# Antibody Fv designs against a Nocardia CSD domain-containing protein

The binder covered a strand surface of the Nocardia CSD (cold-shock domain) protein, where exposed aromatic side chains lay among aliphatic and charged residues and neighboring loops. All structures and effects on binding described here were computed by structure prediction, not measured in a laboratory.

Target sequence: MAKTTTAQQTESYGTVVWFDAAKGFGFIAPVDRRSIPVFVEFSNIELPGYRTLVAGQAVTFVRSFGRNGVEATRVRPITPG

Starting Fv: VH: EVQLQQSGAELVRPGALVKLSCKASGFTSNSPFIHWVKQRPEQGLELIGWIYLYRGTTIYDPKFQDKASITADTSSNTAYLQLSSLTSEDTAVYYCARFYGSYISYWGQGTTLTVSS VL: DIKMTQSPSSMSASLGESVTITCKASRDIGNYVSWYQQKPWKSPKTLIYYNDRLEDGVPSRFSGSGSGQDYSLTISSLESDDTATYYCLQSKTPVGTFGSGTKLELK

Computed backbone of the complex, before any changes:
Amino acid sequence: MAKTTTAQQTESYGTVVWFDAAKGFGFIAPVDRRSIPVFVEFSNIELPGYRTLVAGQAVTFVRSFGRNGVEATRVRPITPG
Amino acid sequence: EVQLQQSGAELVRPGALVKLSCKASGFTSNSPFIHWVKQRPEQGLELIGWIYLYRGTTIYDPKFQDKASITADTSSNTAYLQLSSLTSEDTAVYYCARFYGSYISYWGQGTTLTVSS
Amino acid sequence: DIKMTQSPSSMSASLGESVTITCKASRDIGNYVSWYQQKPWKSPKTLIYYNDRLEDGVPSRFSGSGSGQDYSLTISSLESDDTATYYCLQSKTPVGTFGSGTKLELK
Repeated sequence: MAKTTTAQQTESYGTVVWFDAAKGFGFIAPVDRRSIPVFVEFSNIELPGYRTLVAGQAVTFVRSFGRNGVEATRVRPITPG
Repeated sequence: EVQLQQSGAELVRPGALVKLSCKASGFTSNSPFIHWVKQRPEQGLELIGWIYLYRGTTIYDPKFQDKASITADTSSNTAYLQLSSLTSEDTAVYYCARFYGSYISYWGQGTTLTVSS
Repeated sequence: DIKMTQSPSSMSASLGESVTITCKASRDIGNYVSWYQQKPWKSPKTLIYYNDRLEDGVPSRFSGSGSGQDYSLTISSLESDDTATYYCLQSKTPVGTFGSGTKLELK
């Protein structure tokens, strides 16, 4: 079975460690507990209306690597199914 | 290789202002977070606050909000800690450190500040 | 606001012994604890992150454990080089809190 390894296009799962709604940033802990938490800014949260997260919230996201360092993009809360 | 090089020791008068520096090398200009930590003689470690380099966003421990100002210059990969209205209580070693979300991974060598009348 | 109560404040132990240093958080911190070693006249060094993950280059005789509010650093097979002050740090909140430190001296 082939394994997809492109980090920018691989969707990741995580839990919000904390998010400061007033300052508009926080951190997401990937489900792989060996990975360090990833920075998230409000502009990368895909929600209608006010873009915020709460501690403990489950999310999907994509890691972005580049001149701004490593951060979470396309951050989407996981809707209970 | 990641290194944090801090500015040299400072001897200053009470009431003065000082600006300490922390230059990151081995980072691309994109190392996102610098933490500042205070350690008074024979005391424990205290977090002052930290800066997200590319937006200049800072977070401070409330104890330091009126004492400390953290800034950065991304063109030189340097973070700064400015301390104002210095008193003997500010005599300490000040560390900068790289913060990875939930823990500190790399520490600078420390800068000794002595406030003497 | 989360307080970290670290104990003991100091201890002495012999070469080859095992010691345990504890930190108790005022609230559940969900494994967001890290441990640091500081030798005299040196900057701190990271030992453990995420409760039980060993930083690269740290000997495996250092280990972290715990959950909820209660966390421990265990140092087995003590060596003279382990003389240092040890600190825990909680990172559940945006500005974390260090424990007060444990000074370890070898006899």

Residues are numbered sequentially along each chain, not by an antibody scheme. At the start, heavy-chain Phe33, Trp50 and Ile59 and light-chain Pro94 together covered target Trp18, Phe25, Phe27 and Phe39. Each design was made from, and compared with, the best one so far, called the template.

## 1. Light-chain Lys92Phe

Light-chain Lys92, in CDR-L3, only grazed target Val17 and Trp18. With phenylalanine there, the design ranked worse, and the starting Fv remained the template. No reliable pose emerged, so it is only an inference that a rigid ring fitted this edge poorly.

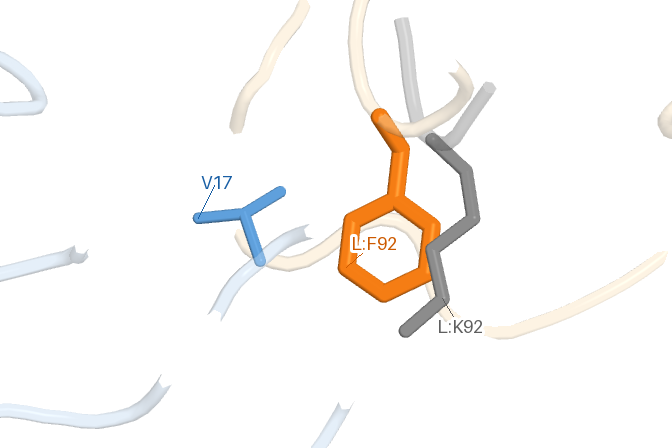
Light-chain Lys92Phe near target Val17, with the old side chain gray, the new one orange and target residues blue. The close-ups each come from a single predicted structure, whose polar contacts are dashed; some don't hold up in repeat predictions, and the text doesn't count them.

## 2. Heavy-chain Phe99Arg

Heavy-chain Phe99, in CDR-H3, had no consistent contact with the target. Arginine made a poorer predicted binder and was dropped. The complex could not be modelled with confidence. The phenylalanine may have supported its own loop, or a charge may have been unwelcome near the target's aromatic patch.

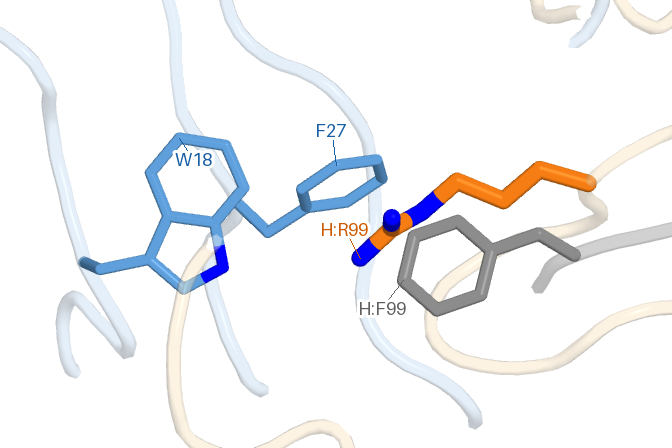
Heavy-chain Phe99Arg with target Trp18 and Phe27.

## 3. Heavy-chain Phe33Val + light-chain Ser91Leu

Heavy-chain Phe33, in CDR-H1, rested against target Phe27 and Phe39, while light-chain Ser91, in CDR-L3, brushed target Trp18. Predicted binding was weaker, and neither change was kept. The pose was uncertain. Valine could have lost aromatic packing, or leucine could have crowded the interface, but the two effects were not separated.

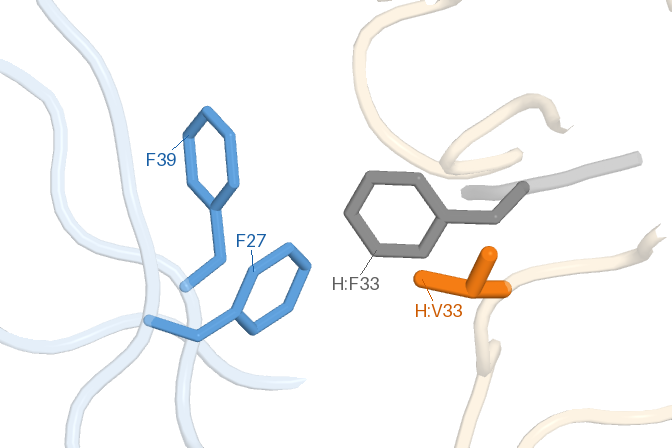
Heavy-chain Phe33Val with target Phe27 and Phe39.

## 4. Heavy-chain Ser102Thr

Heavy-chain Ser102, in CDR-H3, lay against target Pro37. Threonine brought a large predicted gain, and this design became the template.

The new residue kept Pro37 and also reached target Val17. Elsewhere, light-chain Tyr32 gained contact with target Ala29, and light-chain Arg53 with target Arg33. Threonine retains a hydroxyl and adds a methyl group, which probably filled a small nonpolar gap and may have helped the light chain settle against the target.

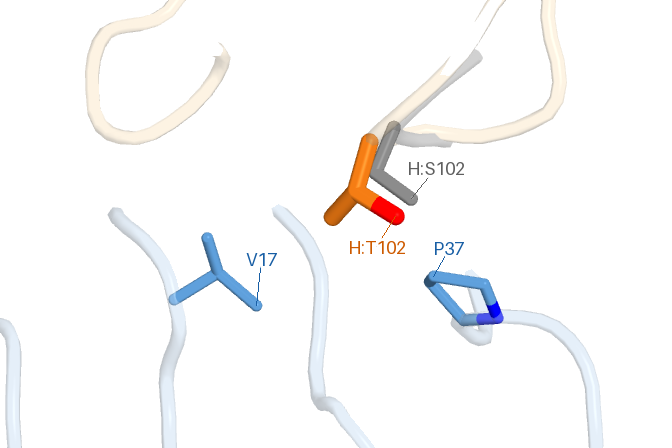
Heavy-chain Ser102Thr with target Val17 and Pro37.

## 5. Light-chain Tyr50Val + light-chain Thr93Ile

Light-chain Tyr50, in CDR-L2, lay along target Arg33 and hydrogen-bonded to it, while light-chain Thr93, in CDR-L3, had marginal contact with target Trp18. The pair ranked far worse and was discarded. No dependable pose was found. Valine's side chain cannot hydrogen-bond, which may have loosened the hold on Arg33, although the isoleucine could equally have been responsible.

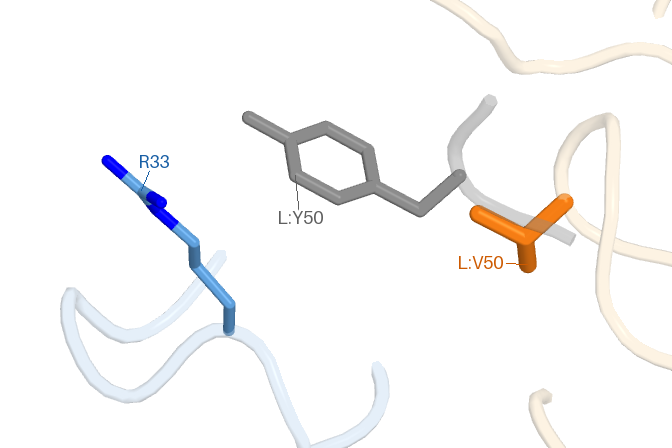
Light-chain Tyr50Val with target Arg33.

## 6. Heavy-chain Thr102Leu

In the template, heavy-chain Thr102 touched target Val17 and Pro37. Leucine left predicted binding about the same, so threonine stayed.

Leucine held those contacts and extended to target Trp18 and Phe27. Other contacts were traded: heavy-chain Phe99 met Phe27 as heavy-chain Trp50 left it, and heavy-chain Tyr52 gained a hydrogen bond to target Asn68 but lost packing against target Glu71. The site apparently had room for more bulk, with gains and losses cancelling.

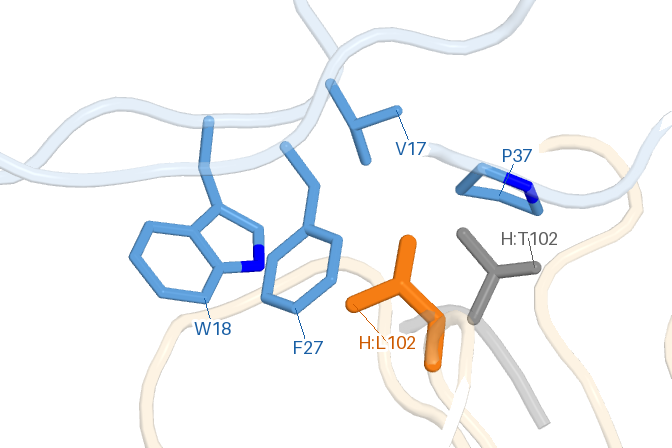
Heavy-chain Thr102Leu with target Val17, Trp18, Phe27 and Pro37.

## 7. Light-chain Tyr32Arg

Light-chain Tyr32, in CDR-L1, covered target Val17 and Ala29. The arginine design was a far poorer predicted binder and was set aside. It could not be placed confidently on the target. A flexible, charged side chain was probably a poor substitute for a broad ring over these small nonpolar residues.

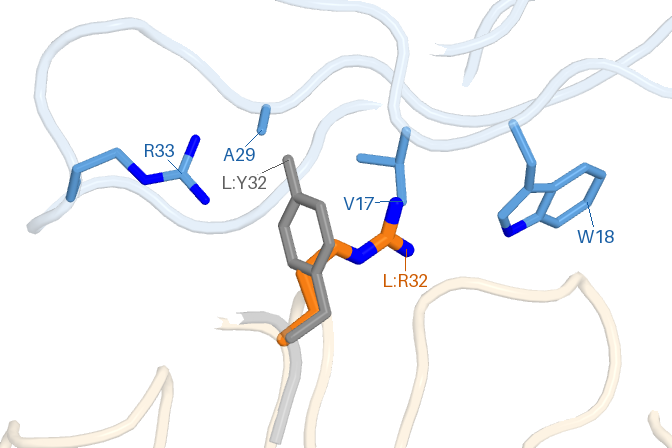
Light-chain Tyr32Arg, laid onto the earlier design's pose, with target Val17, Trp18, Ala29 and Arg33.

## 8. Heavy-chain Arg55Leu

Heavy-chain Arg55, in CDR-H2, ran against target Phe39 and Glu41 and formed a salt bridge with target Glu71. Leucine caused a large predicted loss, leaving the template as it was. The model gave no trustworthy pose. Leucine might suit the phenylalanine, but it offered nothing to the glutamates, suggesting that positive charge and reach mattered here.

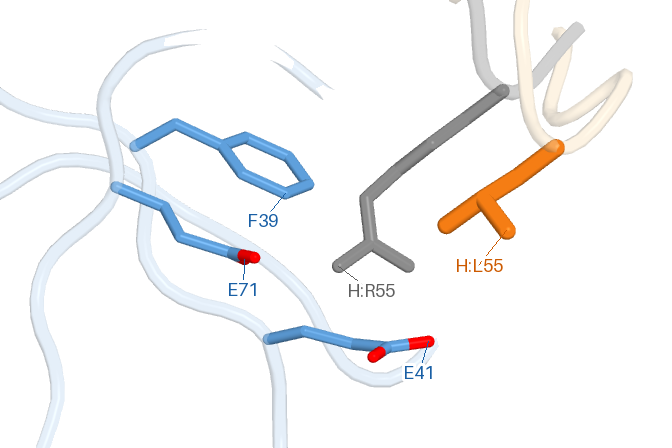
Heavy-chain Arg55Leu with target Phe39, Glu41 and Glu71.

## 9. Light-chain Tyr32Ala

This change removed the ring of light-chain Tyr32 from target Val17 and Ala29. Predicted binding was far weaker, and tyrosine was retained. Again the pose was unresolved. Since alanine adds neither charge nor bulk, loss of the tyrosine's packing was the simplest explanation for both this result and the one with arginine.

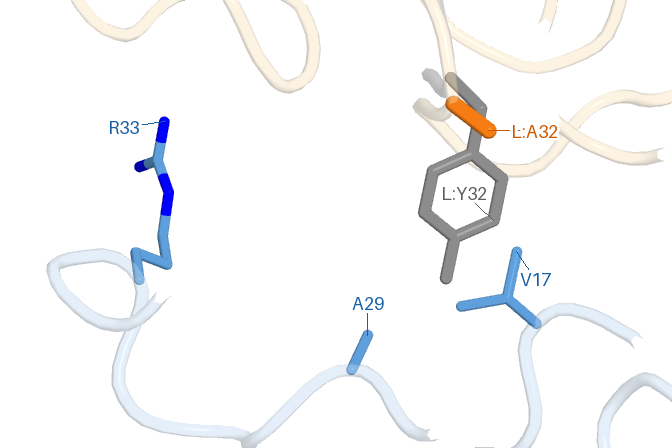
Light-chain Tyr32Ala with target Val17, Ala29 and Arg33.

## 10. Light-chain Arg53Asn

Light-chain Arg53, in CDR-L2, pressed against target Arg33 and, in the starting Fv, had been close to target Arg34. With asparagine the design ranked better and became the template, carrying heavy-chain Thr102 forward.

Asn53 hydrogen-bonded to the backbone of target Arg33, and light-chain Tyr50 gained a hydrogen bond to that residue through its own backbone. A short, neutral amide likely relieved repulsion between positive charges while giving the loop a polar partner.

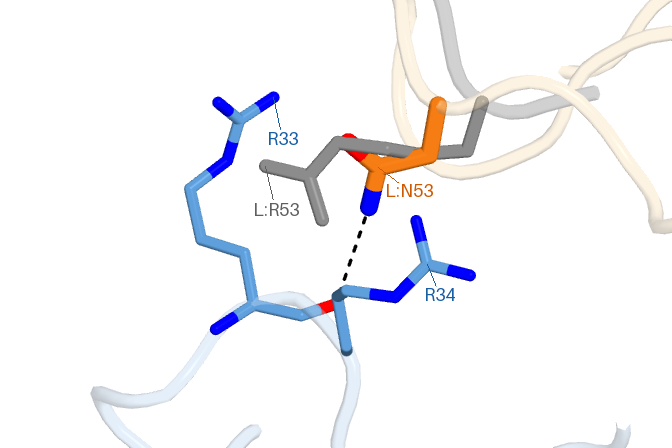
Light-chain Arg53Asn with target Arg33 and Arg34.

## 11. Light-chain Pro94Lys

Light-chain Pro94, in CDR-L3, sat against target Trp18. The lysine design ranked far worse and was not adopted.

Lysine still touched Trp18 and added a salt bridge to target Asp20, but the pose shifted. Heavy-chain Arg55 gained a salt bridge to target Glu41, whereas heavy-chain Trp50 lost target Phe27 and heavy-chain Tyr52 lost target Glu71. Proline's rigidity may have maintained a fit that new charge pairs could not replace.

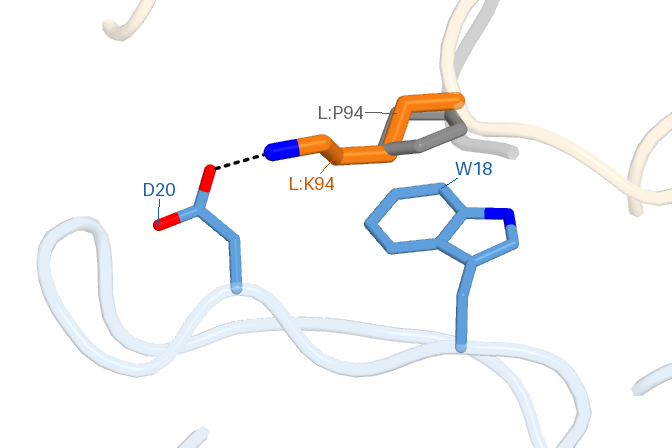
Light-chain Pro94Lys with target Trp18 and Asp20.

## 12. Heavy-chain Ser29Tyr + heavy-chain Gly101Arg

Heavy-chain Ser29, in CDR-H1, made no lasting target contact, and heavy-chain Gly101, in CDR-H3, skimmed target Trp18, Phe27 and Pro37. Together the changes produced a large predicted loss, and both were dropped. No convincing complex was obtained. Arginine may have been too large for the glycine's place, though the tyrosine's share was unknown.

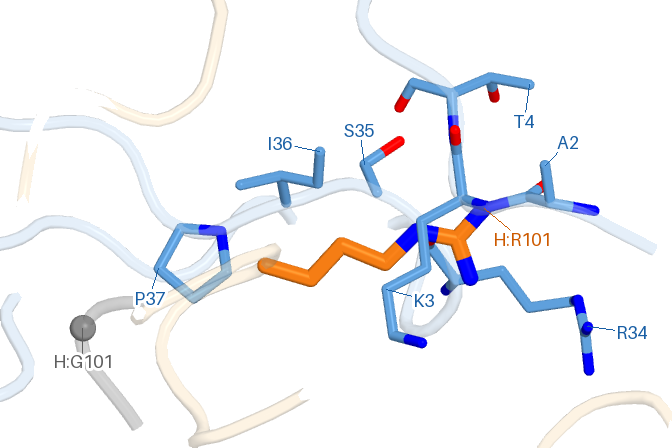
Heavy-chain Gly101Arg, laid onto the earlier design's pose, with target residues including Arg34, Ser35, Ile36 and Pro37.

## 13. Heavy-chain Gly101Leu

Here heavy-chain Gly101, lightly in touch with target Trp18, Phe27 and Pro37, was changed alone. The result was a far poorer predicted binder, so glycine stayed.

Leucine met target Ile36 instead. Heavy-chain Phe33, Tyr52 and Ile59 lost their packing against target Phe39, Glu71 and Trp18, respectively. Glycine's small size or backbone freedom probably allowed close seating, which would also fit the preceding design.

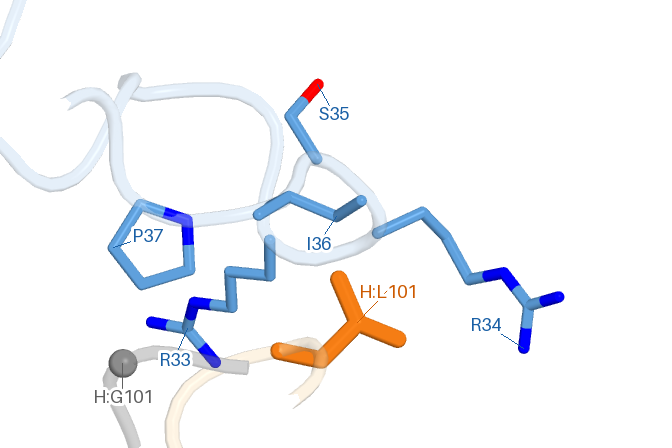
Heavy-chain Gly101Leu, with the old binder laid onto the new pose, beside target Arg33 through Pro37.

## 14. Light-chain Lys92Leu

Light-chain Lys92 still had only glancing contact with target Val17 and Trp18. Leucine ranked about level with the template and was not carried forward. It remained just as peripheral, while heavy-chain Ile59 lost contact with target Lys23. The lysine's charge thus seemed dispensable, and phenylalanine's loss on an earlier template may have reflected its shape.

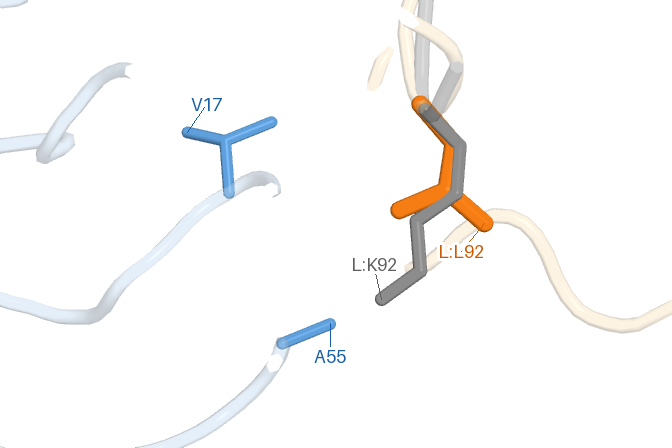
Light-chain Lys92Leu with target Val17 and Ala55.

## 15. Heavy-chain Tyr52His + light-chain Tyr32Asp

Heavy-chain Tyr52, in CDR-H2, touched target Phe39, Asn68 and Glu71, hydrogen-bonding to Glu71 and the Asn68 backbone. Light-chain Tyr32 lay over target Val17 and Ala29. Predicted binding became far weaker, and the template stood.

Histidine preserved the Phe39 and Asn68 contacts but not those with Glu71. Aspartate scarcely reached Val17, which heavy-chain Thr102 also lost. The earlier light-chain Tyr32 replacements made aspartate the likelier cause, although neither change was isolated.

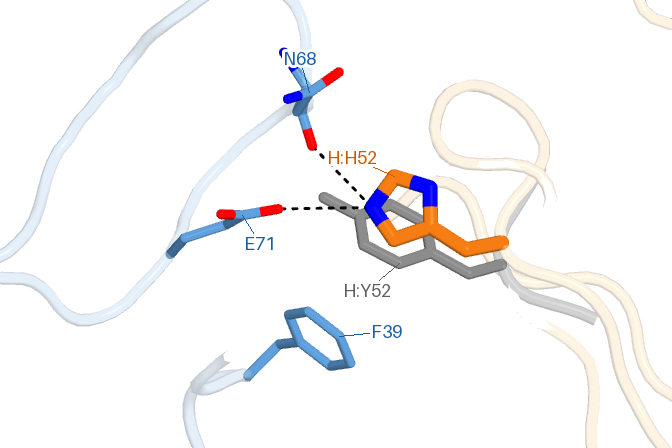
Heavy-chain Tyr52His with target Phe39, Asn68 and Glu71.

## 16. Heavy-chain Tyr52Asn + light-chain Tyr50Gln

Amides replaced heavy-chain Tyr52, which engaged target Phe39, Asn68 and Glu71, and light-chain Tyr50, which lay against target Arg33 and bonded to it through its own backbone. This design was a better predicted binder, and both changes entered the template.

Asn52 only brushed Phe39 and Glu71, and Gln50 kept just the backbone bond. However, heavy-chain Ser29 formed a backbone-to-backbone hydrogen bond with target Val70, heavy-chain Tyr54 reached target Gly69, and heavy-chain Arg55 reached Asn68. Smaller side chains may have let the heavy chain approach this segment more closely, but neither change could be credited alone.

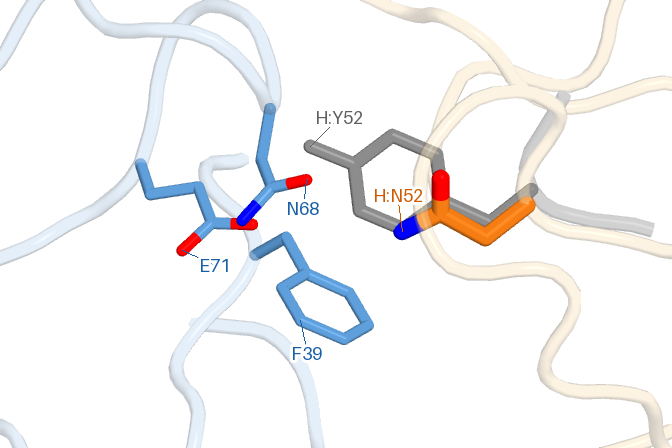
Heavy-chain Tyr52Asn with target Phe39, Asn68 and Glu71.

## 17. Heavy-chain Tyr103Phe

Heavy-chain Tyr103, in CDR-H3, made faint contact with target Ile36 and Pro37. Predicted binding was essentially unchanged with phenylalanine, and the template was kept. The new ring settled against Ile36, and light-chain Gln50 gained a hydrogen bond to the backbone of target Arg33. These additions brought no evident benefit, and the tyrosine hydroxyl appeared unimportant.

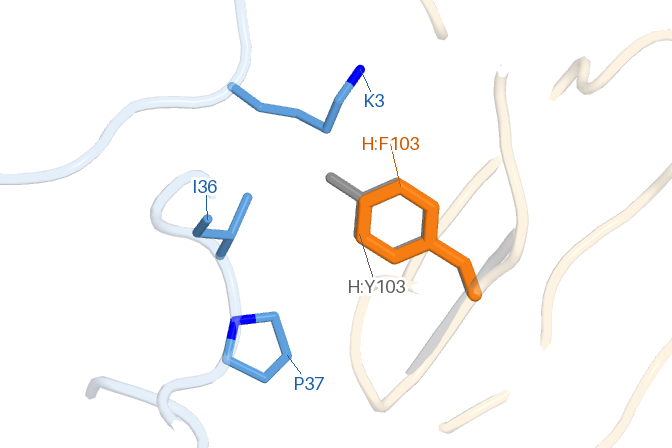
Heavy-chain Tyr103Phe with target Lys3, Ile36 and Pro37.

## The final design and what the predictions favored

Design 16 was the best overall, combining heavy-chain Tyr52Asn + Ser102Thr with light-chain Tyr50Gln + Arg53Asn. It ranked far better than the starting Fv, and its interface was predicted with confidence.

Final Fv: VH: EVQLQQSGAELVRPGALVKLSCKASGFTSNSPFIHWVKQRPEQGLELIGWINLYRGTTIYDPKFQDKASITADTSSNTAYLQLSSLTSEDTAVYYCARFYGTYISYWGQGTTLTVSS VL: DIKMTQSPSSMSASLGESVTITCKASRDIGNYVSWYQQKPWKSPKTLIYQNDNLEDGVPSRFSGSGSGQDYSLTISSLESDDTATYYCLQSKTPVGTFGSGTKLELK

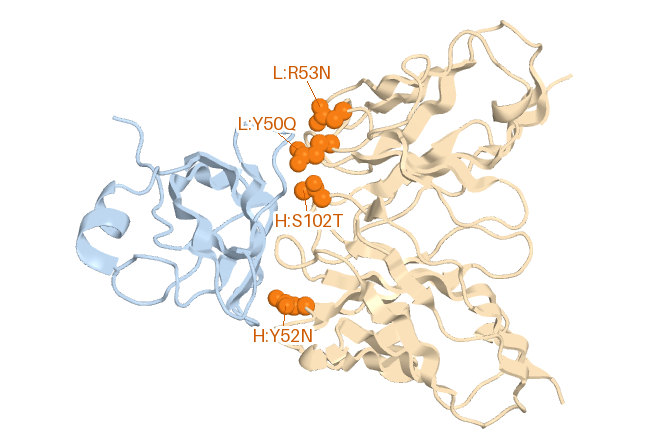
The whole final complex, with the target pale blue, the binder pale orange and side chains that differ from the start as orange spheres.

The predictions favored a nonpolar center over target Trp18, Phe25, Phe27 and Phe39, supplied by heavy-chain Phe33, Trp50, Ile59 and Phe99 and light-chain Pro94. Trp50 and Ile59 were never changed, so their role rested on contacts alone. Beside this center, target Val17 was best served by light-chain Tyr32 and by a residue with more nonpolar surface than serine at heavy-chain 102, where threonine and leucine fared alike.

At the edges, the preferred chemistry followed the target's charge. Heavy-chain Arg55 suited target Glu41 and Glu71. The basic loop at target Arg33 favored neutral asparagine over arginine at light-chain 53, with light-chain Asp52 providing a salt bridge in the final model. Smaller amides at heavy-chain 52 and light-chain 50 were favored as a pair.

The predictions disfavored replacing light-chain Tyr32, enlarging heavy-chain Gly101, exchanging heavy-chain Arg55 for leucine, putting phenylalanine at light-chain 92, and placing a positive charge at heavy-chain 99 or light-chain 94. An added contact, even a salt bridge, did not by itself bring a predicted gain, and was best judged alongside what the rest of the interface lost.